# Designing a minibinder against bacterial thioredoxin

Target, bacterial thioredoxin: MAFRKRTKAINVKNIEQIDEFTADGKPVLIDFMQSSSPPCRAMDGTIDELAHEFRESAHVLKVNVGKVPGAAQHYKIKGTPTFVLFGTSERSQRKAKQRGEEDAKKITQRFRTTGIVKKEQLRRLLTTNGAEAADS

Starting binder: MKFLKEFLKNVPEDIRDSVEIGLEIQMNHYVAEQGGKPTEKQKRKKAKKIVKALIKQQKEFKKEN

Backbone model:
Amino acid sequence: MAFRKRTKAINVKNIEQIDEFTADGKPVLIDFMQSSSPPCRAMDGTIDELAHEFRESAHVLKVNVGKVPGAAQHYKIKGTPTFVLFGTSERSQRKAKQRGEEDAKKITQRFRTTGIVKKEQLRRLLTTNGAEAADS
Amino acid sequence: MKFLKEFLKNVPEDIRDSVEIGLEIQMNHYVAEQGGKPTEKQKRKKAKKIVKALIKQQKEFKKEN
């Protein structure tokens, strides 16, 4: 078996896991999706690529709204794919750097959009909200 | 769409990158829905509406935090 397995997006089982992923201070990108949706399937490759690229600094999750109880209602998902980003504001990032308080970063909802999104747009959202691409 | 930058000048700095990316995404969807033929006036009108909505969304996020 090859030792260099690529990191892929995490399929969450329940909405409580989303809060768990925010607890370590890393940005969380969430793809709310449906397996039966062609636009959602078109995003799968991009989402897995981003999960790998940011594997050391962010969590990239997939939430199947047809399988995860209460997800669509709780997050008010009306169309798929819907992307939500939890991350750190520039103010919080500046405070952490200035004071050396890495654990003081606050993860808050920073962005939400519905529909297909280009990889570079999601990449920029991640980097401006506290993530860094890993060394390849 | 380089002309989109003019719509960002009055957007607060702390949300400007998020609003810019959102504007790009929503304008791409709008142009695709019009069959790639909206006039410049139509694009400018839509861009203004999108920026207003994105600023409102960002303010709602701050209230939830």

All structures here were modelled, and each change's effect on binding was computed rather than measured.

## Helix 2 and the C-terminal helix

Step 1 made the binder change p.Ile21Tyr, and predicted affinity fell sharply. Ile21, in helix 2, had rested against target Gln121, Arg124 and Leu125, whereas the tyrosine variant could not be placed reliably on the target. The larger, polar-tipped ring probably did not fit there. The starting design remained the current lead.

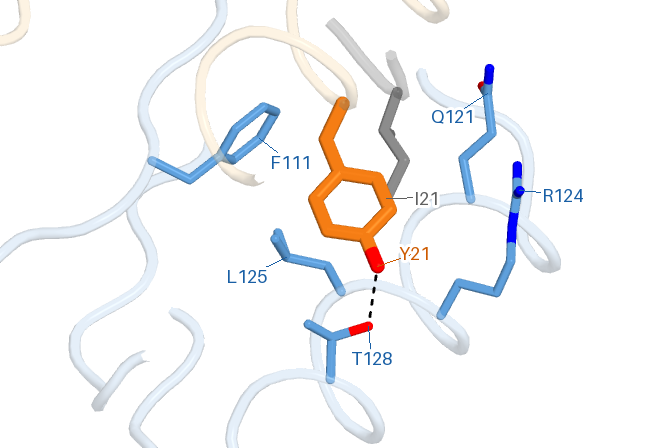
Position 21 in p.Ile21Tyr, with the old side chain gray, the new one orange, and target residues including Gln121, Arg124 and Leu125 blue. These views use one predicted model apiece and draw its polar contacts as dashes; the text counts only contacts that most of the models share.

In step 2, p.Ile55Leu was predicted to bind better and became the current lead. Neither side chain at this helix 3 position held a steady contact with the target. Binder Phe61 gained packing against target Arg112, while binder Asn65 lost its hydrogen bond to target Thr108. Leucine favors helices more than isoleucine does, so the benefit may have been indirect.

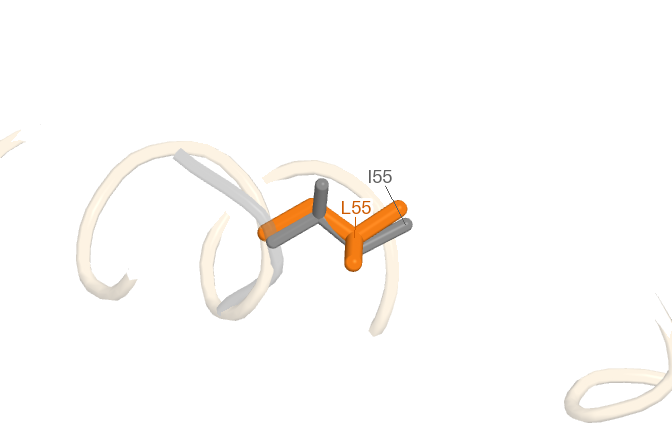
The p.Ile55Leu site, with no target residue near enough to draw.

Step 3, p.Phe61Tyr, was expected to hurt badly and was dropped. Phe61, in helix 3, had lain along the target strand from Gln109 to Arg112. Tyrosine sat instead against target Phe86, Thr108 and Gln109, hydrogen bonding to the Gln109 backbone. Binder Gln57 also lost its bond to the target Arg112 backbone. The added hydroxyl seemed to favor a shifted position, and a new salt bridge from binder Glu64 to target Lys76 did not compensate.

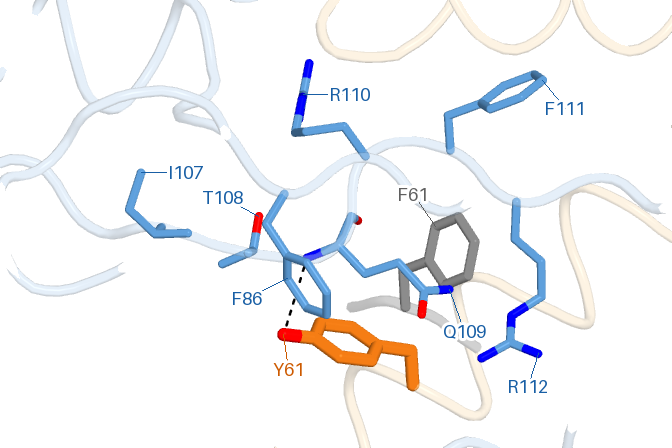
The p.Phe61Tyr change beside target Phe86 and Ile107 through Arg112.

With p.Asn65Ser in step 4, predicted affinity held roughly steady, and the lead stood. The binder's terminal asparagine had leaned on target Thr108, and the shorter serine kept no lasting contact. That touch apparently contributed little.

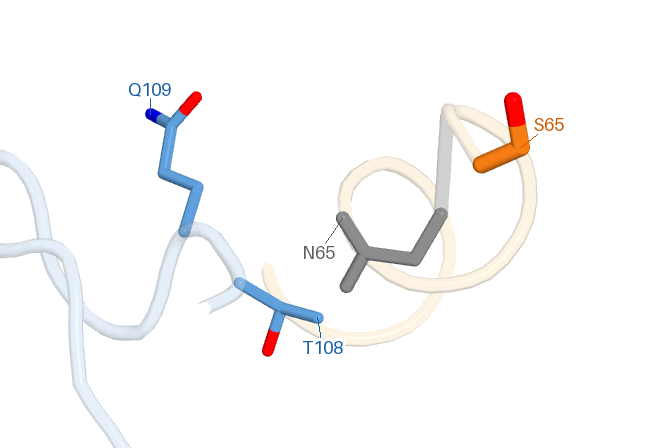
The p.Asn65Ser change near target Thr108 and Gln109.

Step 5 combined p.Glu20Asp + p.Gln26Trp + p.Phe61Ser, which was predicted to bind worse and was discarded. In helix 2, Asp20 turned a faint contact with target Arg124 into a salt bridge, but Trp26 lost glutamine's hydrogen bond to target Thr113. Ser61 shifted toward target Thr108 and Gln109, and binder Gln57 and Gln58 lost their bonds to the strand's backbone. The loss could not be assigned to any one change.

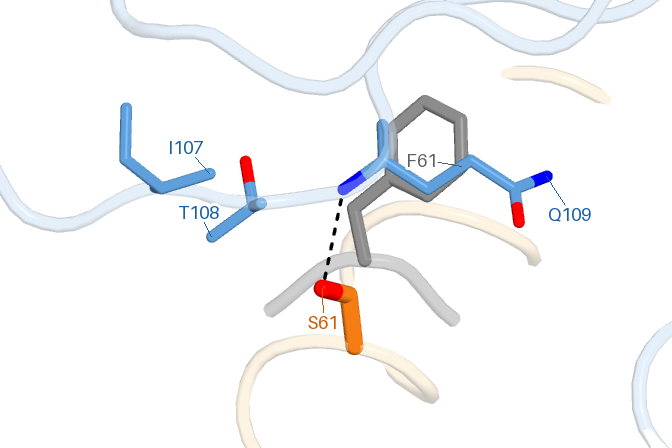
The p.Phe61Ser change near target Ile107, Thr108 and Gln109, with the old binder overlaid on the new pose.

## The N-terminal region and the strand contacts

Step 6, p.Lys2Asp, made no real difference to predicted binding and was not kept. Neither residue at this helix 1 position engaged the target, which probably explained why reversing the charge was tolerated.

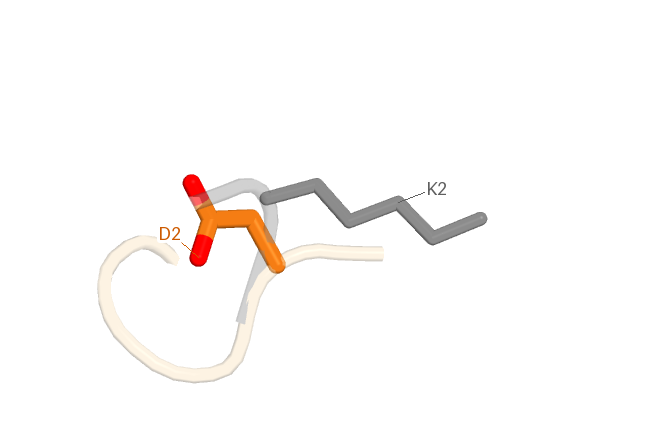
The p.Lys2Asp site, too far from the target for any of its residues to appear.

Predicted affinity decreased with p.Glu13Tyr in step 7, so the lead stayed. Glu13, in the loop before helix 2, had no stable target contact, and tyrosine only grazed target Glu90. Elsewhere, binder Asp14 and Ser18 engaged target Arg110, while binder Gln57 and Gln58 lost their bonds to the target backbone. The bulky ring may have nudged the binder into a poorer arrangement.

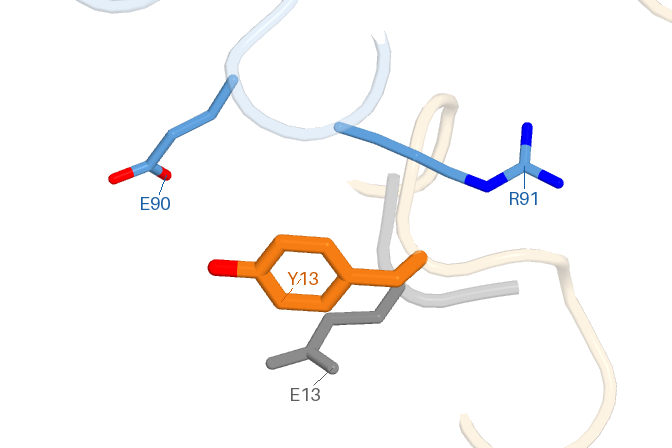
The p.Glu13Tyr change next to target Glu90 and Arg91.

Step 8 tried p.Glu13Asp, which was expected to neither help nor hurt and was set aside. Aspartate kept the negative charge and, like glutamate, made no persistent contact with the target.

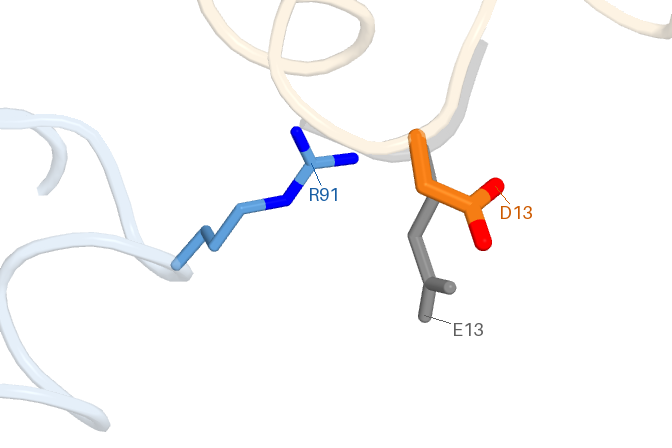
The p.Glu13Asp change near target Arg91.

For p.Asn65Glu, step 9, predicted affinity was again about level with the lead, which was retained. Glutamate kept the packing against target Thr108 and added a hydrogen bond. Together with the serine result, this suggested that the binder's tail mattered little.

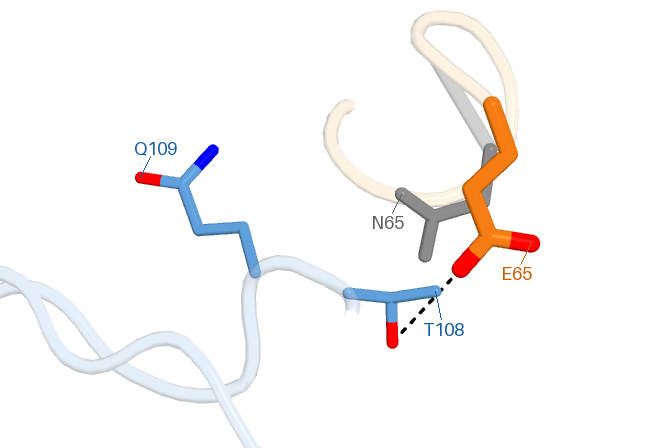
The p.Asn65Glu change beside target Thr108 and Gln109.

Step 10, p.Glu20Trp + p.Gln26Leu + p.Phe61His, was predicted to bind much worse and was rejected. Trp20 only brushed target Arg124, as glutamate had, and Leu26 could not hydrogen bond to target Thr113. His61 bonded to target Gln109 but lost contact with Arg110, Phe111 and Arg112. That retreat resembled the earlier ones at position 61, although the changes were not tested separately.

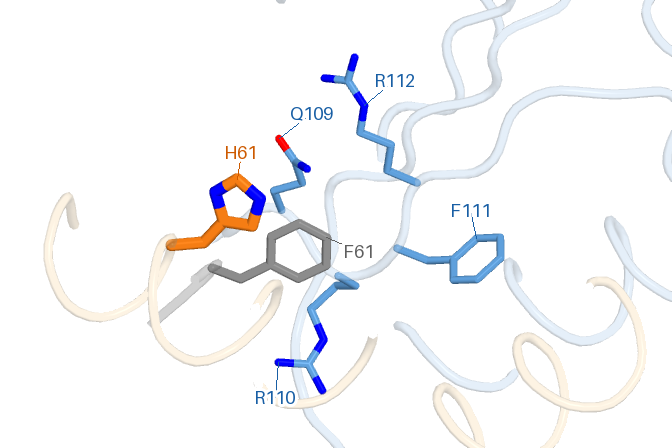
The p.Phe61His change along target Gln109 through Arg112.

In step 11, p.Glu13Asp + p.Gln57Glu + p.Phe61Tyr decreased predicted affinity and was not carried forward. Asp13 lightly touched target Arg91. Glu57, in helix 3, traded a bond to the backbone of target Arg112 for a salt bridge with its side chain. Tyr61 again shifted toward target Phe86 and was the likeliest cause, given step 3. The loss was smaller than with tyrosine alone, perhaps because of the salt bridge, but Glu57 was never isolated.

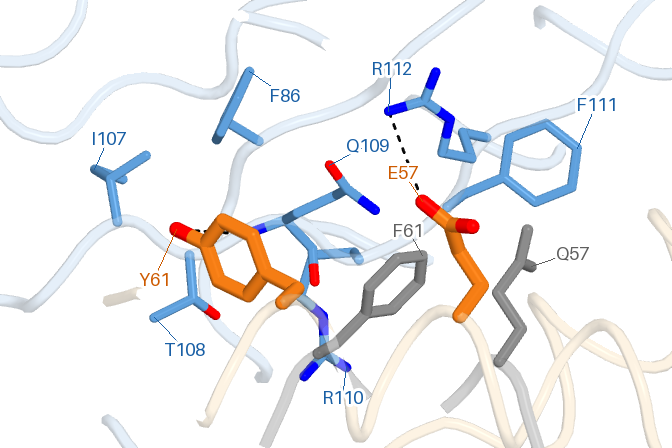
The p.Gln57Glu + p.Phe61Tyr changes with target Phe86 and Ile107 through Arg112.

## Along helix 2

Step 12 introduced p.Ser18Tyr, which increased predicted affinity and became the current lead. Ser18, in helix 2, had offered only a hydrogen bond to target Asn129. Tyrosine kept a bond to that residue and also nestled against target Arg110, Phe111, Leu125 and Thr128. Binder Ile21 gained contact with target Phe111 while losing Gln121. The ring probably filled space between the target's strand and helix that serine had left empty, outweighing small losses elsewhere.

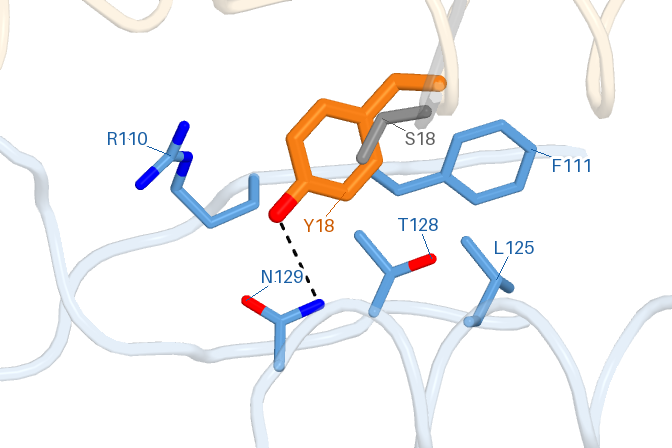
The p.Ser18Tyr change among target Arg110, Phe111, Leu125, Thr128 and Asn129.

Step 13, p.His29Thr, was expected to hurt, and histidine was kept. Farther along helix 2, His29 had sat against target Gly115 and hydrogen bonded to the Ile116 backbone. Threonine did neither, probably because it was too short to reach that loop. Binder Gln26 also lost its bond to target Thr113, and new contacts from binder Glu13 and Asp14 did not make up the difference.

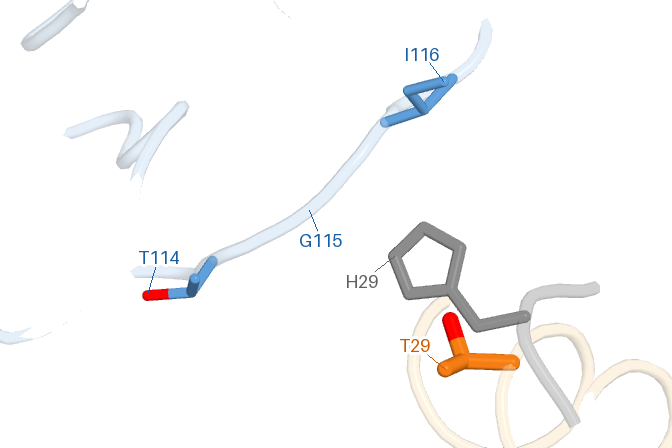
The p.His29Thr change by target Thr114, Gly115 and Ile116.

Step 14, p.Gln26Lys + p.Asn28Asp + p.Pro38Ala, was predicted to bind better, and all of its changes entered the current lead. Lys26 gave up the hydrogen bond to target Thr113, only skimming it and Thr114. In helix 2, Asn28 had hardly reached target Lys118 and Gln121, whereas Asp28 formed a salt bridge with the former and a hydrogen bond with the latter. Loop position 38 stayed clear of the target. Binder Glu13 and Asp14 also gained contacts with target Ser92, Arg94 and Lys95. An acid beside Lys118 was a plausible contributor, but no variant separated the changes.

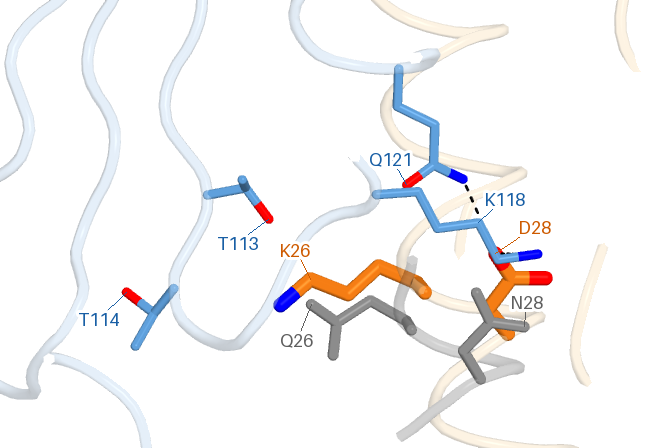
The p.Gln26Lys + p.Asn28Asp changes with target Thr113, Thr114, Lys118 and Gln121.

## The edges of the interface

Step 15, p.Phe61Gln, left predicted affinity essentially unchanged and was not adopted. Glutamine lost contact with target Phe111 but still lay against Gln109 and Arg110, hydrogen bonding to Gln109 and the Arg110 backbone. An aromatic ring was therefore dispensable in this background. Tyrosine, serine and histidine had all lost Arg110, so holding that place on the strand may have mattered more.

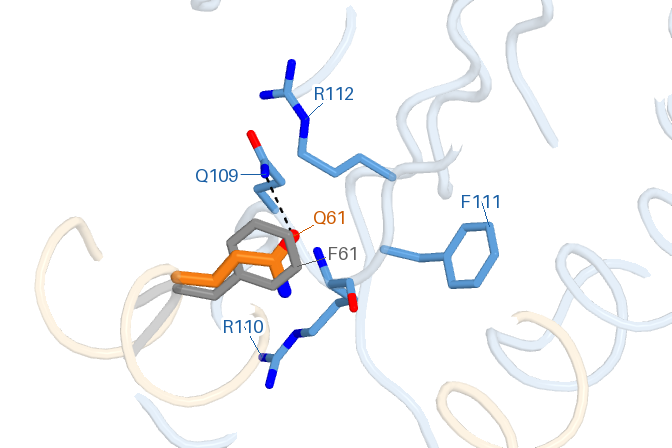
The p.Phe61Gln change against target Gln109 through Arg112.

Predicted binding was similarly unmoved by p.Glu24Ser in step 16, and the lead stood. This helix 2 position exchanged a salt bridge with target Arg124 for a hydrogen bond to target Gln121. Binder Asp17 and Glu20 paired with Arg124 instead, which probably covered the loss.

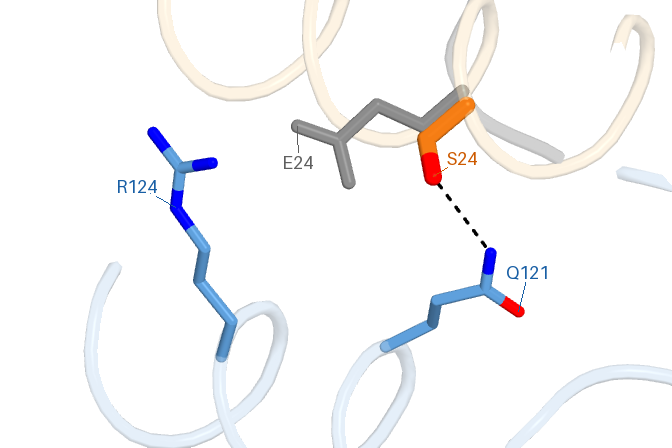
The p.Glu24Ser change near target Gln121 and Arg124.

In step 17, p.Glu13Lys was predicted to bind about as well as the lead and was not kept. By now Glu13 lay against target Arg91 and formed a salt bridge with Arg94. Lysine lost these contacts, and binder Asp14 let go of target Ser92, Lys95 and Arg99. This probably exposed patch seemed to add little net binding in the models.

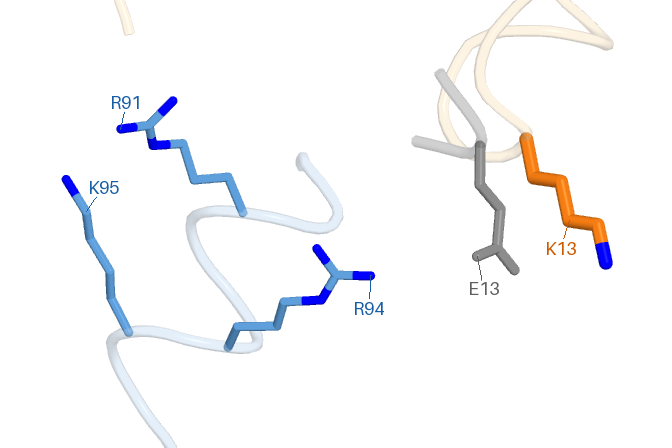
The p.Glu13Lys change near target Arg91, Arg94 and Lys95.

Step 18, p.Glu13Met, was also neutral for predicted affinity, leaving the lead in place. Methionine shed the same contacts as lysine. Position 13 had thus accepted acidic, basic and nonpolar side chains, and only the aromatic ring had been unfavorable.

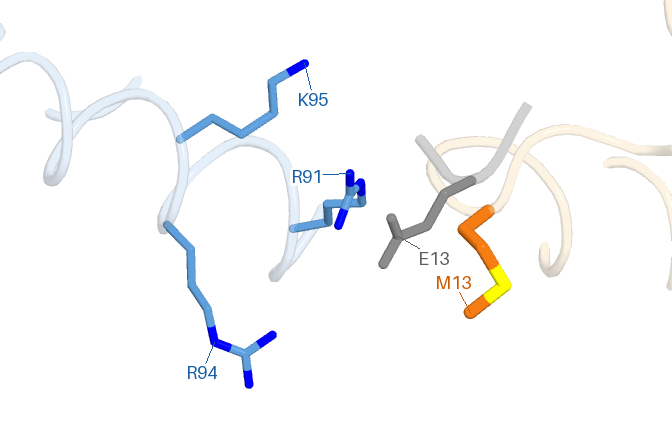
The p.Glu13Met change with target Arg91, Arg94 and Lys95.

With p.Glu64Gln in step 19, no appreciable shift in affinity was predicted, and glutamate stayed. Near the end of helix 3, its hydrogen bond to target Gln109 faded to a glancing contact, apparently at little cost.

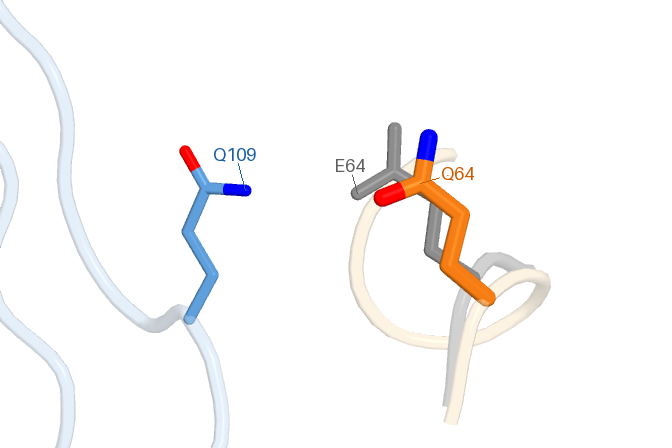
The p.Glu64Gln change beside target Gln109.

## The whole interface

The best design overall came from step 14 and carried p.Ser18Tyr + p.Gln26Lys + p.Asn28Asp + p.Pro38Ala + p.Ile55Leu. It was predicted to bind far better than the starting design, with a confidently modelled interface.

Final binder: MKFLKEFLKNVPEDIRDYVEIGLEIKMDHYVAEQGGKATEKQKRKKAKKIVKALLKQQKEFKKEN

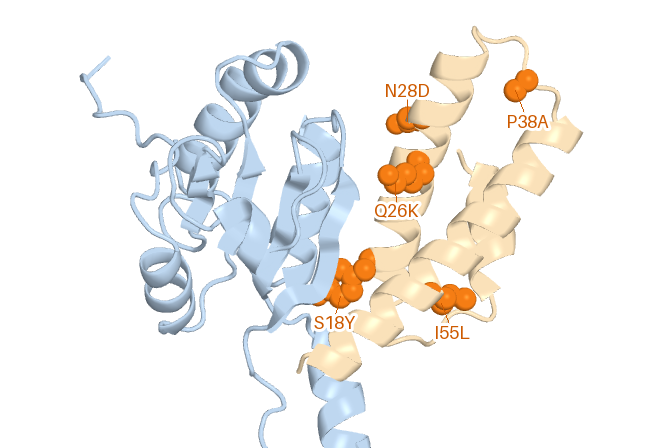
The final complex, with the target pale blue, the binder pale orange, and side chains that differ from the start as orange spheres.

The predictions favored a helix 2 that covered the nonpolar patch around target Phe111, Val117 and Leu125. That meant tyrosine at binder position 18, where it could pack and also bond to target Asn129, and compact aliphatic residues at 21 and 25, though 25 was never varied. His29 supplied the reach to bond with the target Ile116 backbone.

On helix 3, they favored keeping binder Gln57 and Gln58 bonded to the backbone of target Arg112 and Arg110, with phenylalanine or glutamine at 61 lying against Arg110. Leucine was preferred at 55, despite having no steady target contact.

Acidic binder residues complemented the target's basic rim, including Asp28 beside target Lys118, although Asp28 was only tested in combination. The salt bridges from binder positions 13 and 24 were individually replaceable, and positions 2, 64 and 65 tolerated the changes tried. The models argued against tyrosine at 13, 21 or 61, against threonine at 29, and against changes that pulled helix 3 out of place along the target strand.